# Tuning an antibody Fv against a CP12 domain-containing protein

The surface this antibody covers is largely helical, mixing hydrophobic side chains with glutamates, glutamines and threonines. It belongs to a CP12 domain-containing protein from Synechococcus elongatus.

Target sequence: MTLTLQDRITEARSEAHQTCATFGKDDPQCRVAWDILEELQAEAAHHPEKTLREKAYRNYCDEFPNADECRMYDV

Starting Fv: VH: EVQLLESGGGLVQPGGSLRLSCAASGFILSYYVMSWVRQAPGKGLEWVSAILGRRDSTYYADSVKGRFTISRDNSKNTLYLQMNSLRAEDTAVYYCAKLKLSRNVFDFWGQGTLVTVSS VL: DIVMTQSPDSLAVSLGERATINCKSSQSPLAKANGKQILAWYQQKPGQPPKLLIYWASNRESGVPDRFSGSGSGTDFTLTISSLQAEDVAVYYCQQSHLFIVTFGQGTKVEIK

Structure prediction before any mutation:
Amino acid sequence: MTLTLQDRITEARSEAHQTCATFGKDDPQCRVAWDILEELQAEAAHHPEKTLREKAYRNYCDEFPNADECRMYDV
Amino acid sequence: EVQLLESGGGLVQPGGSLRLSCAASGFILSYYVMSWVRQAPGKGLEWVSAILGRRDSTYYADSVKGRFTISRDNSKNTLYLQMNSLRAEDTAVYYCAKLKLSRNVFDFWGQGTLVTVSS
Amino acid sequence: DIVMTQSPDSLAVSLGERATINCKSSQSPLAKANGKQILAWYQQKPGQPPKLLIYWASNRESGVPDRFSGSGSGTDFTLTISSLQAEDVAVYYCQQSHLFIVTFGQGTKVEIK
């Protein structure tokens, strides 16, 4: 599994902005895009230690990109 | 790598039932809008159903409303299509597909599973 | 009910020549907020699932050769293959959608003459 919950949240936030810019803030598709983001954010809040570990791992690998535990994936 | 693999197709009599599965790998299926799209042999594409996010909001084509139910099992990362009261016109290859919401396009498709409804 | 009609149903084009496929919709796919035309084109080769080519009427999906182009406005849209290659033999579909209700054109088969 290569996509983290935080990666999906970042993607869904961008999607919500793009969708609402395209269809308009009052269009139901805009509301659906924000609802999807809210659902993902609620998932992250329900599992805070998982989210903190993912964040810590990402921060560590940003600082030390050549560490053995950070060399597994291109993304 | 991202994969969608449909299964559960086969030969069934009119009025029968069948459940299709679409197993996702390389991404978490419940984080995305997913759809079923079908194609009768030698014919064009027809959208069937969609399921949104984690709240399980569902949408159906008029041709299948009341007969088909889209669902998913998050623990198995699998999308389902329960098909009841099958008719000959439901004969098709059934694809699962991932919707890119900002563009209203299907950017990834499975390989399909054939459903044949015949006496 | 949105109806999308493609023309022609099939066409044969010599290698290196231009292929033109038309799609007419009963309802404009124009998005009010930013003016995007929410119309897509797909390619389907025999025995394969469809592949996205064009979104927003004229934007090529990543990895799609630049010989594919989309154009149009209102209810009339066109997919053009500027120099047909052997691997372009396929059926092409236009697509429109609103709030997850999706409609496809009936398809246009392109063959080598």

HC and LC mark the binder's heavy and light chains, numbered sequentially and not by an antibody scheme. Every structure and outcome here is computed, not measured. Each round starts from the best design so far and is compared with it.

## Round 1: LC H98F

LC His98, in CDR-L3, only grazes target Asp27. As a result of H98F, predicted affinity is lost, and histidine stays. The variant cannot be placed reliably on the target, so contacts offer no explanation, though a nonpolar ring may be a poor neighbor for a carboxylate.

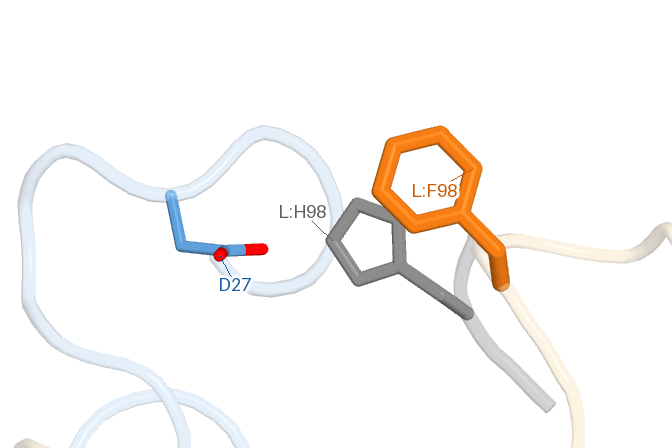
LC H98F beside target Asp27, with the old side chain in gray, the new one in orange and the target in blue. Here and below, any dashes link polar atoms that lie close in one sampled model; the description keeps to bonds found in a majority of the models.

## Round 2: HC Y32A

HC Tyr32, in CDR-H1, rests against target Arg8 and hydrogen-bonds to Glu11. In the Y32A variant, modelled binding is about as strong as in the best design so far, and the mutation is not kept.

Alanine makes no lasting contact, and HC Tyr31 lets go of target Leu5 and Arg8. New packing may compensate: HC Ile28 meets target Arg8, HC Tyr31 meets Glu39, and HC Lys100 meets Glu15.

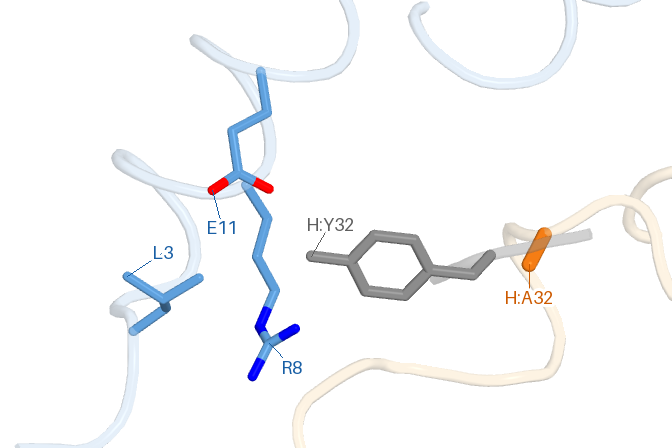
HC Y32A with target Leu3, Arg8 and Glu11.

## Round 3: HC I28L

HC Ile28, also in CDR-H1, has no consistent contact with the target. I28L appears to improve predicted binding and is carried forward.

Leucine merely brushes target Leu5, but HC Lys100 gains packing and a salt bridge with target Glu15. HC Tyr31 shifts its packing from target Leu5 and Arg8 to Glu39, where HC Arg55 stops packing. The benefit may therefore be indirect, coming from a resettling of the interface.

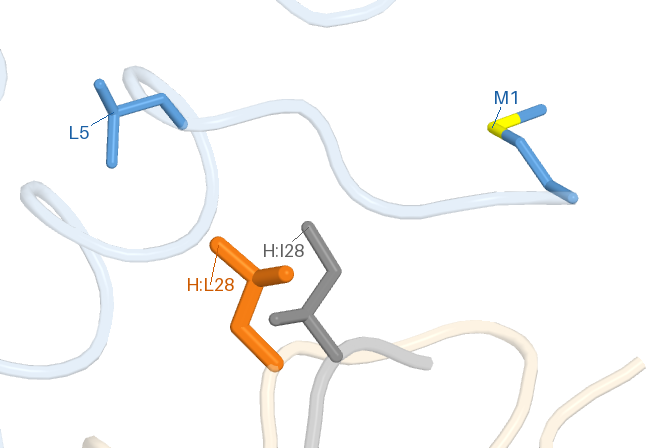
HC I28L with target Met1 and Leu5.

## Round 4: HC N104R

HC Asn104, in CDR-H3, hydrogen-bonds to target Gln29. N104R probably leaves the Fv binding far less tightly, by prediction, and is dropped. No dependable bound structure emerges. Arginine may be too long for a spot that accommodates a short polar group.

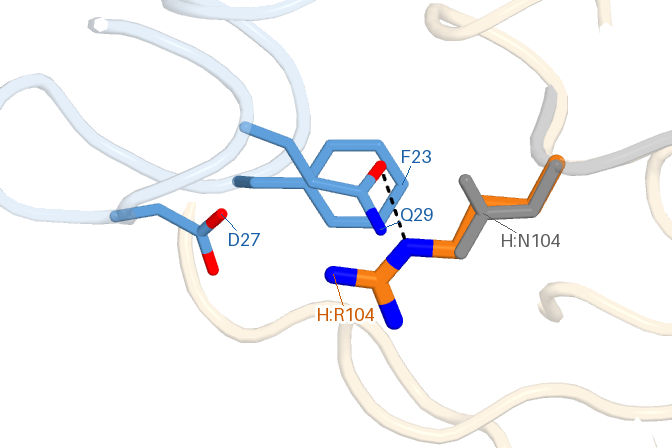
HC N104R with target Phe23, Asp27 and Gln29.

## Round 5: HC S102I + LC N34T

HC Ser102, in CDR-H3, hydrogen-bonds with target Glu15, Gln18 and Thr19. LC Asn34, in CDR-L1, lies against target Ala21 and Thr22 and hydrogen-bonds to the latter. In the presence of S102I + N34T, computed binding appears greatly diminished, and neither is kept.

The complex is too uncertain to read. Isoleucine lacks serine's hydroxyl and threonine has less reach than asparagine, so either mutation could be responsible.

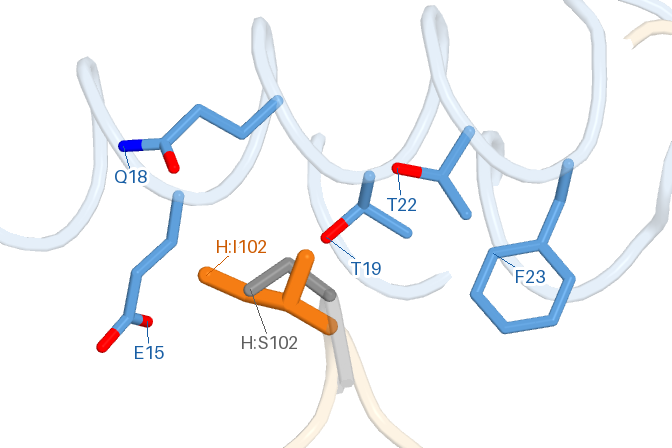
HC S102I with target Glu15, Gln18, Thr19, Thr22 and Phe23.

## Round 6: HC L101N

HC Leu101, in CDR-H3, sits on target Val32 and Ala33. As a result of L101N, much predicted affinity is lost, so leucine stays. There is no trustworthy pose to inspect, but burying an amide against these nonpolar side chains would likely strip its water without supplying hydrogen-bond partners.

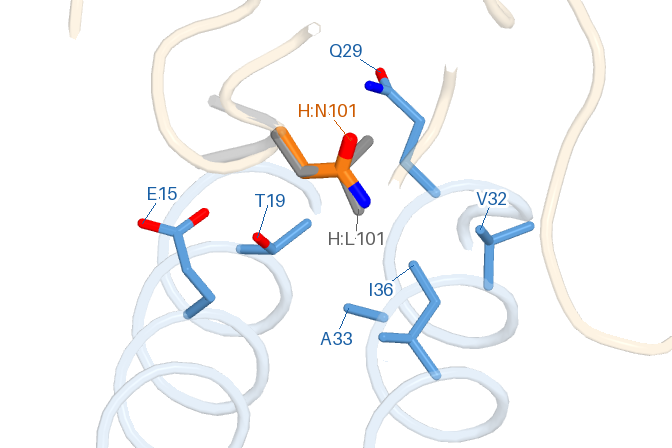
HC L101N with target Gln29, Val32, Ala33 and their neighbors.

## Round 7: HC N104S + LC L99H

HC Asn104 hydrogen-bonds to target Gln29, while LC Leu99, in CDR-L3, leans on target Pro28. In the N104S + L99H variant, modelled binding is stronger than in the best design so far, and both mutations join I28L.

Serine keeps the bond to Gln29, and histidine still covers Pro28. LC Lys36 gains packing with target Thr22, while LC Ala31 leaves Phe23. Serine may do asparagine's job in less space, but its contribution cannot be separated from histidine's.

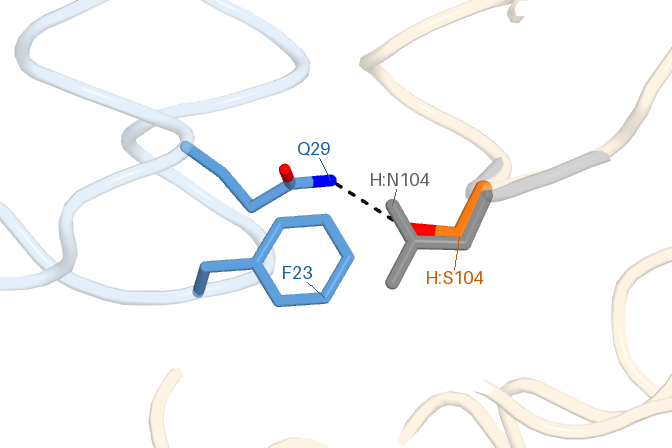
HC N104S with target Phe23 and Gln29, the old binder superimposed on the new pose.

## Round 8: HC F27Y + LC K36N

HC Phe27, in CDR-H1, has no stable target contact, and LC Lys36, in CDR-L1, rests on target Thr22. F27Y + K36N appears to have essentially no effect on predicted binding and is not adopted.

The tyrosine skims target Thr2 and Arg8, the asparagine hardly reaches Thr22, and LC His99 loses its packing with Pro28. Both positions may be tolerant, or their effects may cancel.

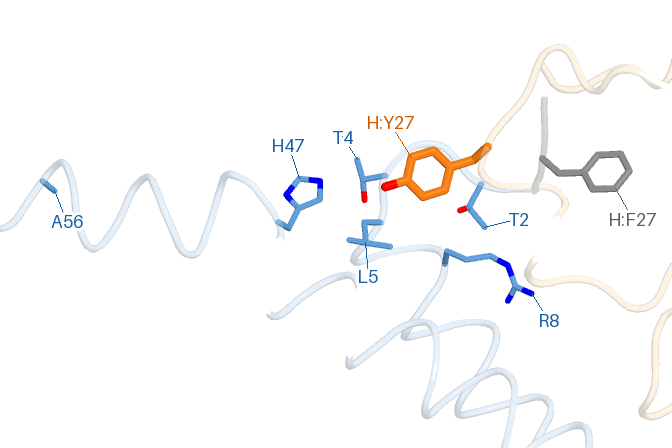
HC F27Y with target residues including Thr2, Thr4, Leu5 and Arg8.

## Round 9: HC S104R

HC Ser104 hydrogen-bonds to target Gln29. S104R is expected to leave the Fv binding much less tightly, so serine remains.

Arginine preserves that bond, packs against target Phe23 and Gln29, and forms a salt bridge with Asp27. Other binder residues gain contacts too, so the contacts do not explain the loss. Together with round 4, this suggests that accommodating a long, charged side chain here costs more than it returns.

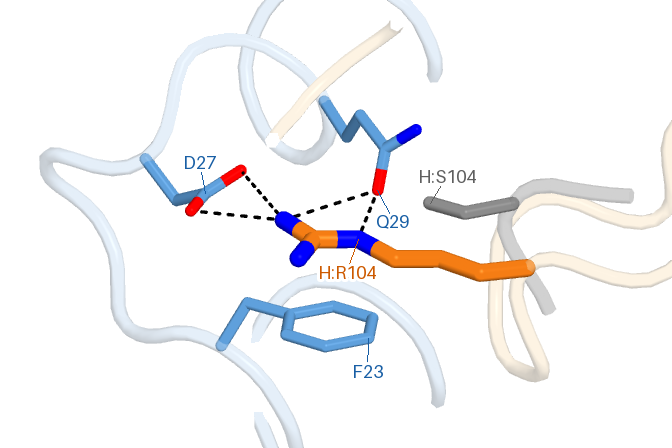
HC S104R with target Phe23, Asp27 and Gln29.

## Round 10: HC R55N

HC Arg55, in CDR-H2, now forms a salt bridge with target Asp35. In the presence of R55N, computed binding appears diminished, and arginine is retained. Asparagine finds no regular partner, and HC Tyr32 loses a hydrogen bond to target Arg8. This acidic stretch probably favors arginine's charge and reach.

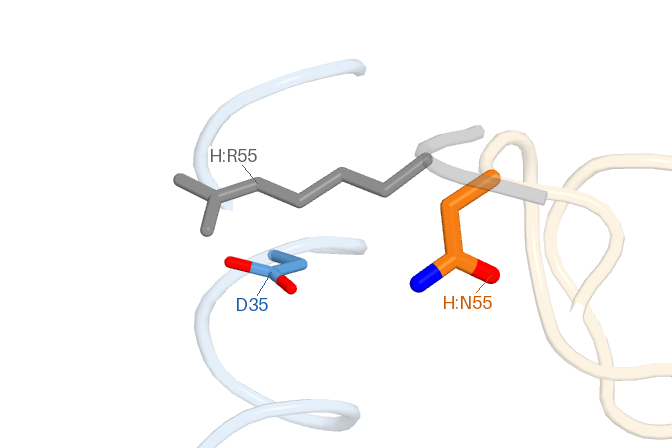
HC R55N with target Asp35.

## Round 11: HC L101I

At this stage HC Leu101 packs against target Ala33. As a result of L101I, predicted affinity is gained, and the mutation is carried forward.

Isoleucine nestles among target Glu15, Gln29, Val32 and Ala33, with a backbone hydrogen bond to Gln29. Farther away, HC Arg54 gains packing with target Asp35 and a salt bridge to Glu38, and framework HC Val2 meets target Met1. Branching closer to the backbone seems to fit this hydrophobic patch better at the same size.

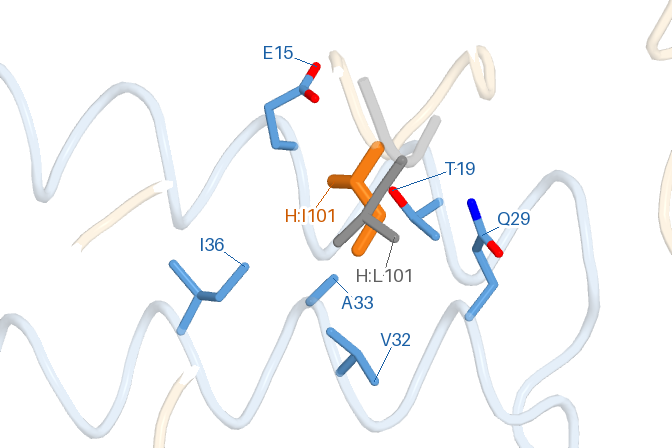
HC L101I with target Glu15, Thr19, Gln29, Val32, Ala33 and Ile36.

## Round 12: LC F100Y

LC Phe100, in CDR-L3, lies against target Gln29 and Val32. In the F100Y variant, modelled binding is far weaker than in the best design so far, so phenylalanine stays.

Tyrosine touches the same residues, but HC Val2 leaves target Met1 and HC Arg54 loses its bridge to Glu38. The local contacts do not explain so large a drop; perhaps the hydroxyl is costly to bury.

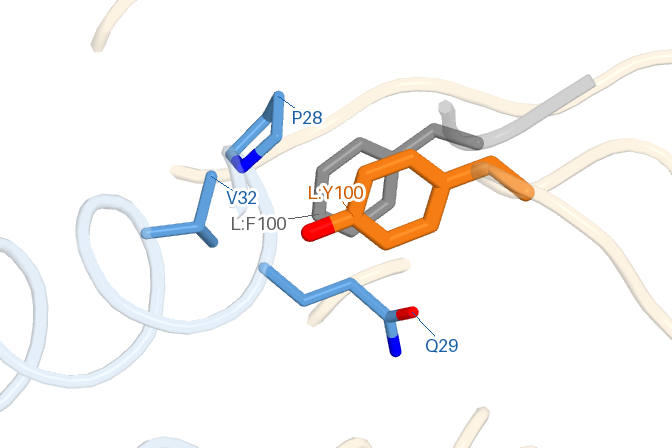
LC F100Y with target Pro28, Gln29 and Val32.

## Round 13: HC V33W + HC S102Q

HC Val33, in CDR-H1, lightly touches target Val32 and Ile36, while HC Ser102 bonds with target Glu15, Gln18 and Thr19. V33W + S102Q appears to impair predicted binding severely and is discarded.

No reliable arrangement of the complex results. Both mutations add bulk, making crowding plausible. As in round 5, the loss of Ser102 is suspect but not isolated.

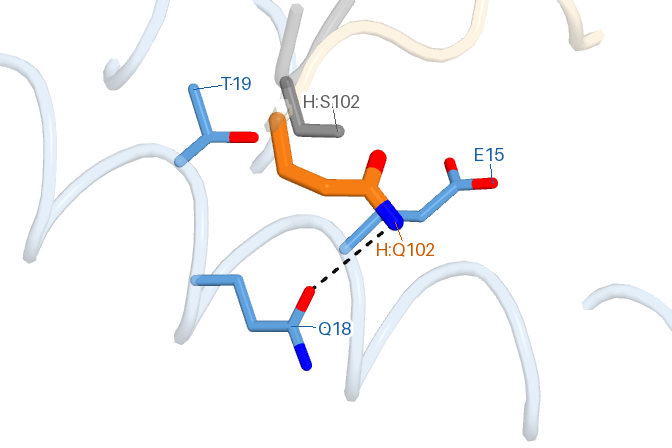
HC S102Q with target Glu15, Gln18 and Thr19.

## Round 14: HC Y32F

HC Tyr32 now hydrogen-bonds to target Arg8 and Glu11 while resting on Arg8. By prediction, Y32F probably leaves the Fv binding less tightly, and tyrosine is kept.

Phenylalanine only brushes target Ile36. HC Leu28 picks up target Arg8, but HC Tyr31 loses its backbone bond there, HC Val2 leaves Met1, and HC Ile101 leaves Glu15. Since alanine is tolerated in round 2, the hydroxyl is not always needed. It may matter when a bulky ring needs anchoring, or only in this later design.

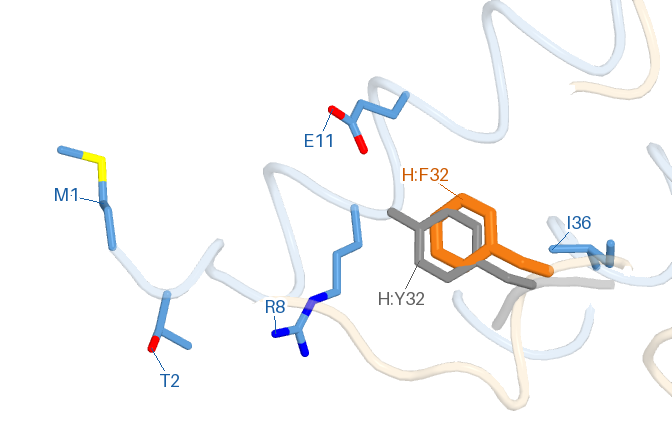
HC Y32F with target Met1, Thr2, Arg8, Glu11 and Ile36.

## Round 15: HC I101F

HC Ile101 contacts target Glu15, Gln29, Val32 and Ala33. In the presence of I101F, computed binding appears sharply diminished, and isoleucine remains.

The ring trades packing with target Glu15 for Thr19, and the backbone hydrogen bond moves from Gln29 to Glu15. HC Tyr31 swaps target Glu39 for Leu5, HC Arg54 loses its bridge to Glu38, and HC Lys100 stops packing against Glu15. The larger side chain likely pushes the surrounding loops out of register.

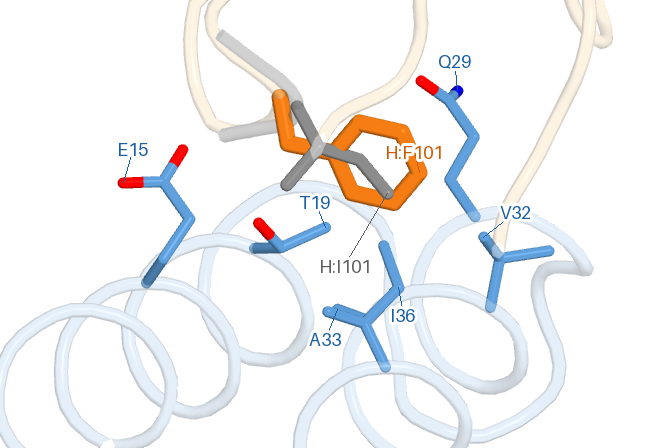
HC I101F with target Glu15, Thr19, Gln29, Val32, Ala33 and Ile36.

## The resulting design

The overall best is the round 11 design, HC I28L + HC L101I + HC N104S + LC L99H. It is predicted to bind far better than the starting Fv, with moderate confidence in the modelled interface.

Final Fv: VH: EVQLLESGGGLVQPGGSLRLSCAASGFLLSYYVMSWVRQAPGKGLEWVSAILGRRDSTYYADSVKGRFTISRDNSKNTLYLQMNSLRAEDTAVYYCAKLKISRSVFDFWGQGTLVTVSS VL: DIVMTQSPDSLAVSLGERATINCKSSQSPLAKANGKQILAWYQQKPGQPPKLLIYWASNRESGVPDRFSGSGSGTDFTLTISSLQAEDVAVYYCQQSHHFIVTFGQGTKVEIK

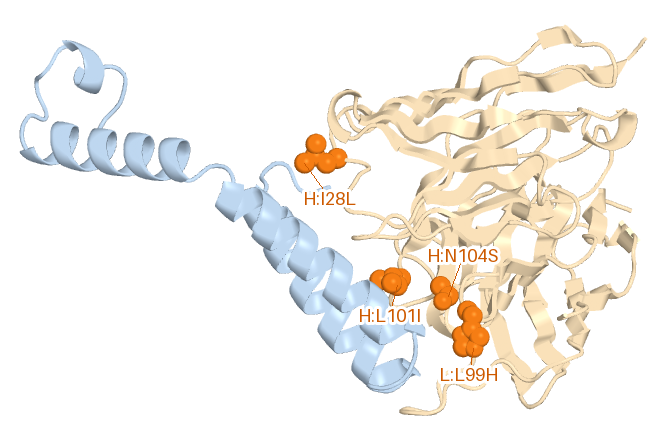
The final complex, with the target in pale blue, the binder in pale orange and the mutated side chains as orange spheres.

## What this target wants from a binder

Around target Gln29, Val32 and Ala33, the predictions favor closely fitted hydrophobic side chains: isoleucine at HC 101 and phenylalanine at LC 100. Beside them they favor small polar residues, with HC Ser104 bonding to target Gln29 and HC Ser102 to Glu15, Gln18 and Thr19, although the evidence for Ser102 comes from paired mutations.

Toward the edges, they favor positive charge facing the target's acidic residues, supplied by HC Arg54, Arg55 and Lys100, of which only Arg55 is tested directly. Leucine is preferred at HC 28, and tyrosine over phenylalanine at HC 32. CDR-L1 holds target Ala21 to Phe23, and LC His99 covers Pro28.

The predictions argue against an amide or a large ring at HC 101, arginine at HC 104, an added hydroxyl at LC 100, phenylalanine at LC 98 and removing the charge at HC 55. Near the center of this interface, they favor a side chain that fits over one that simply touches more.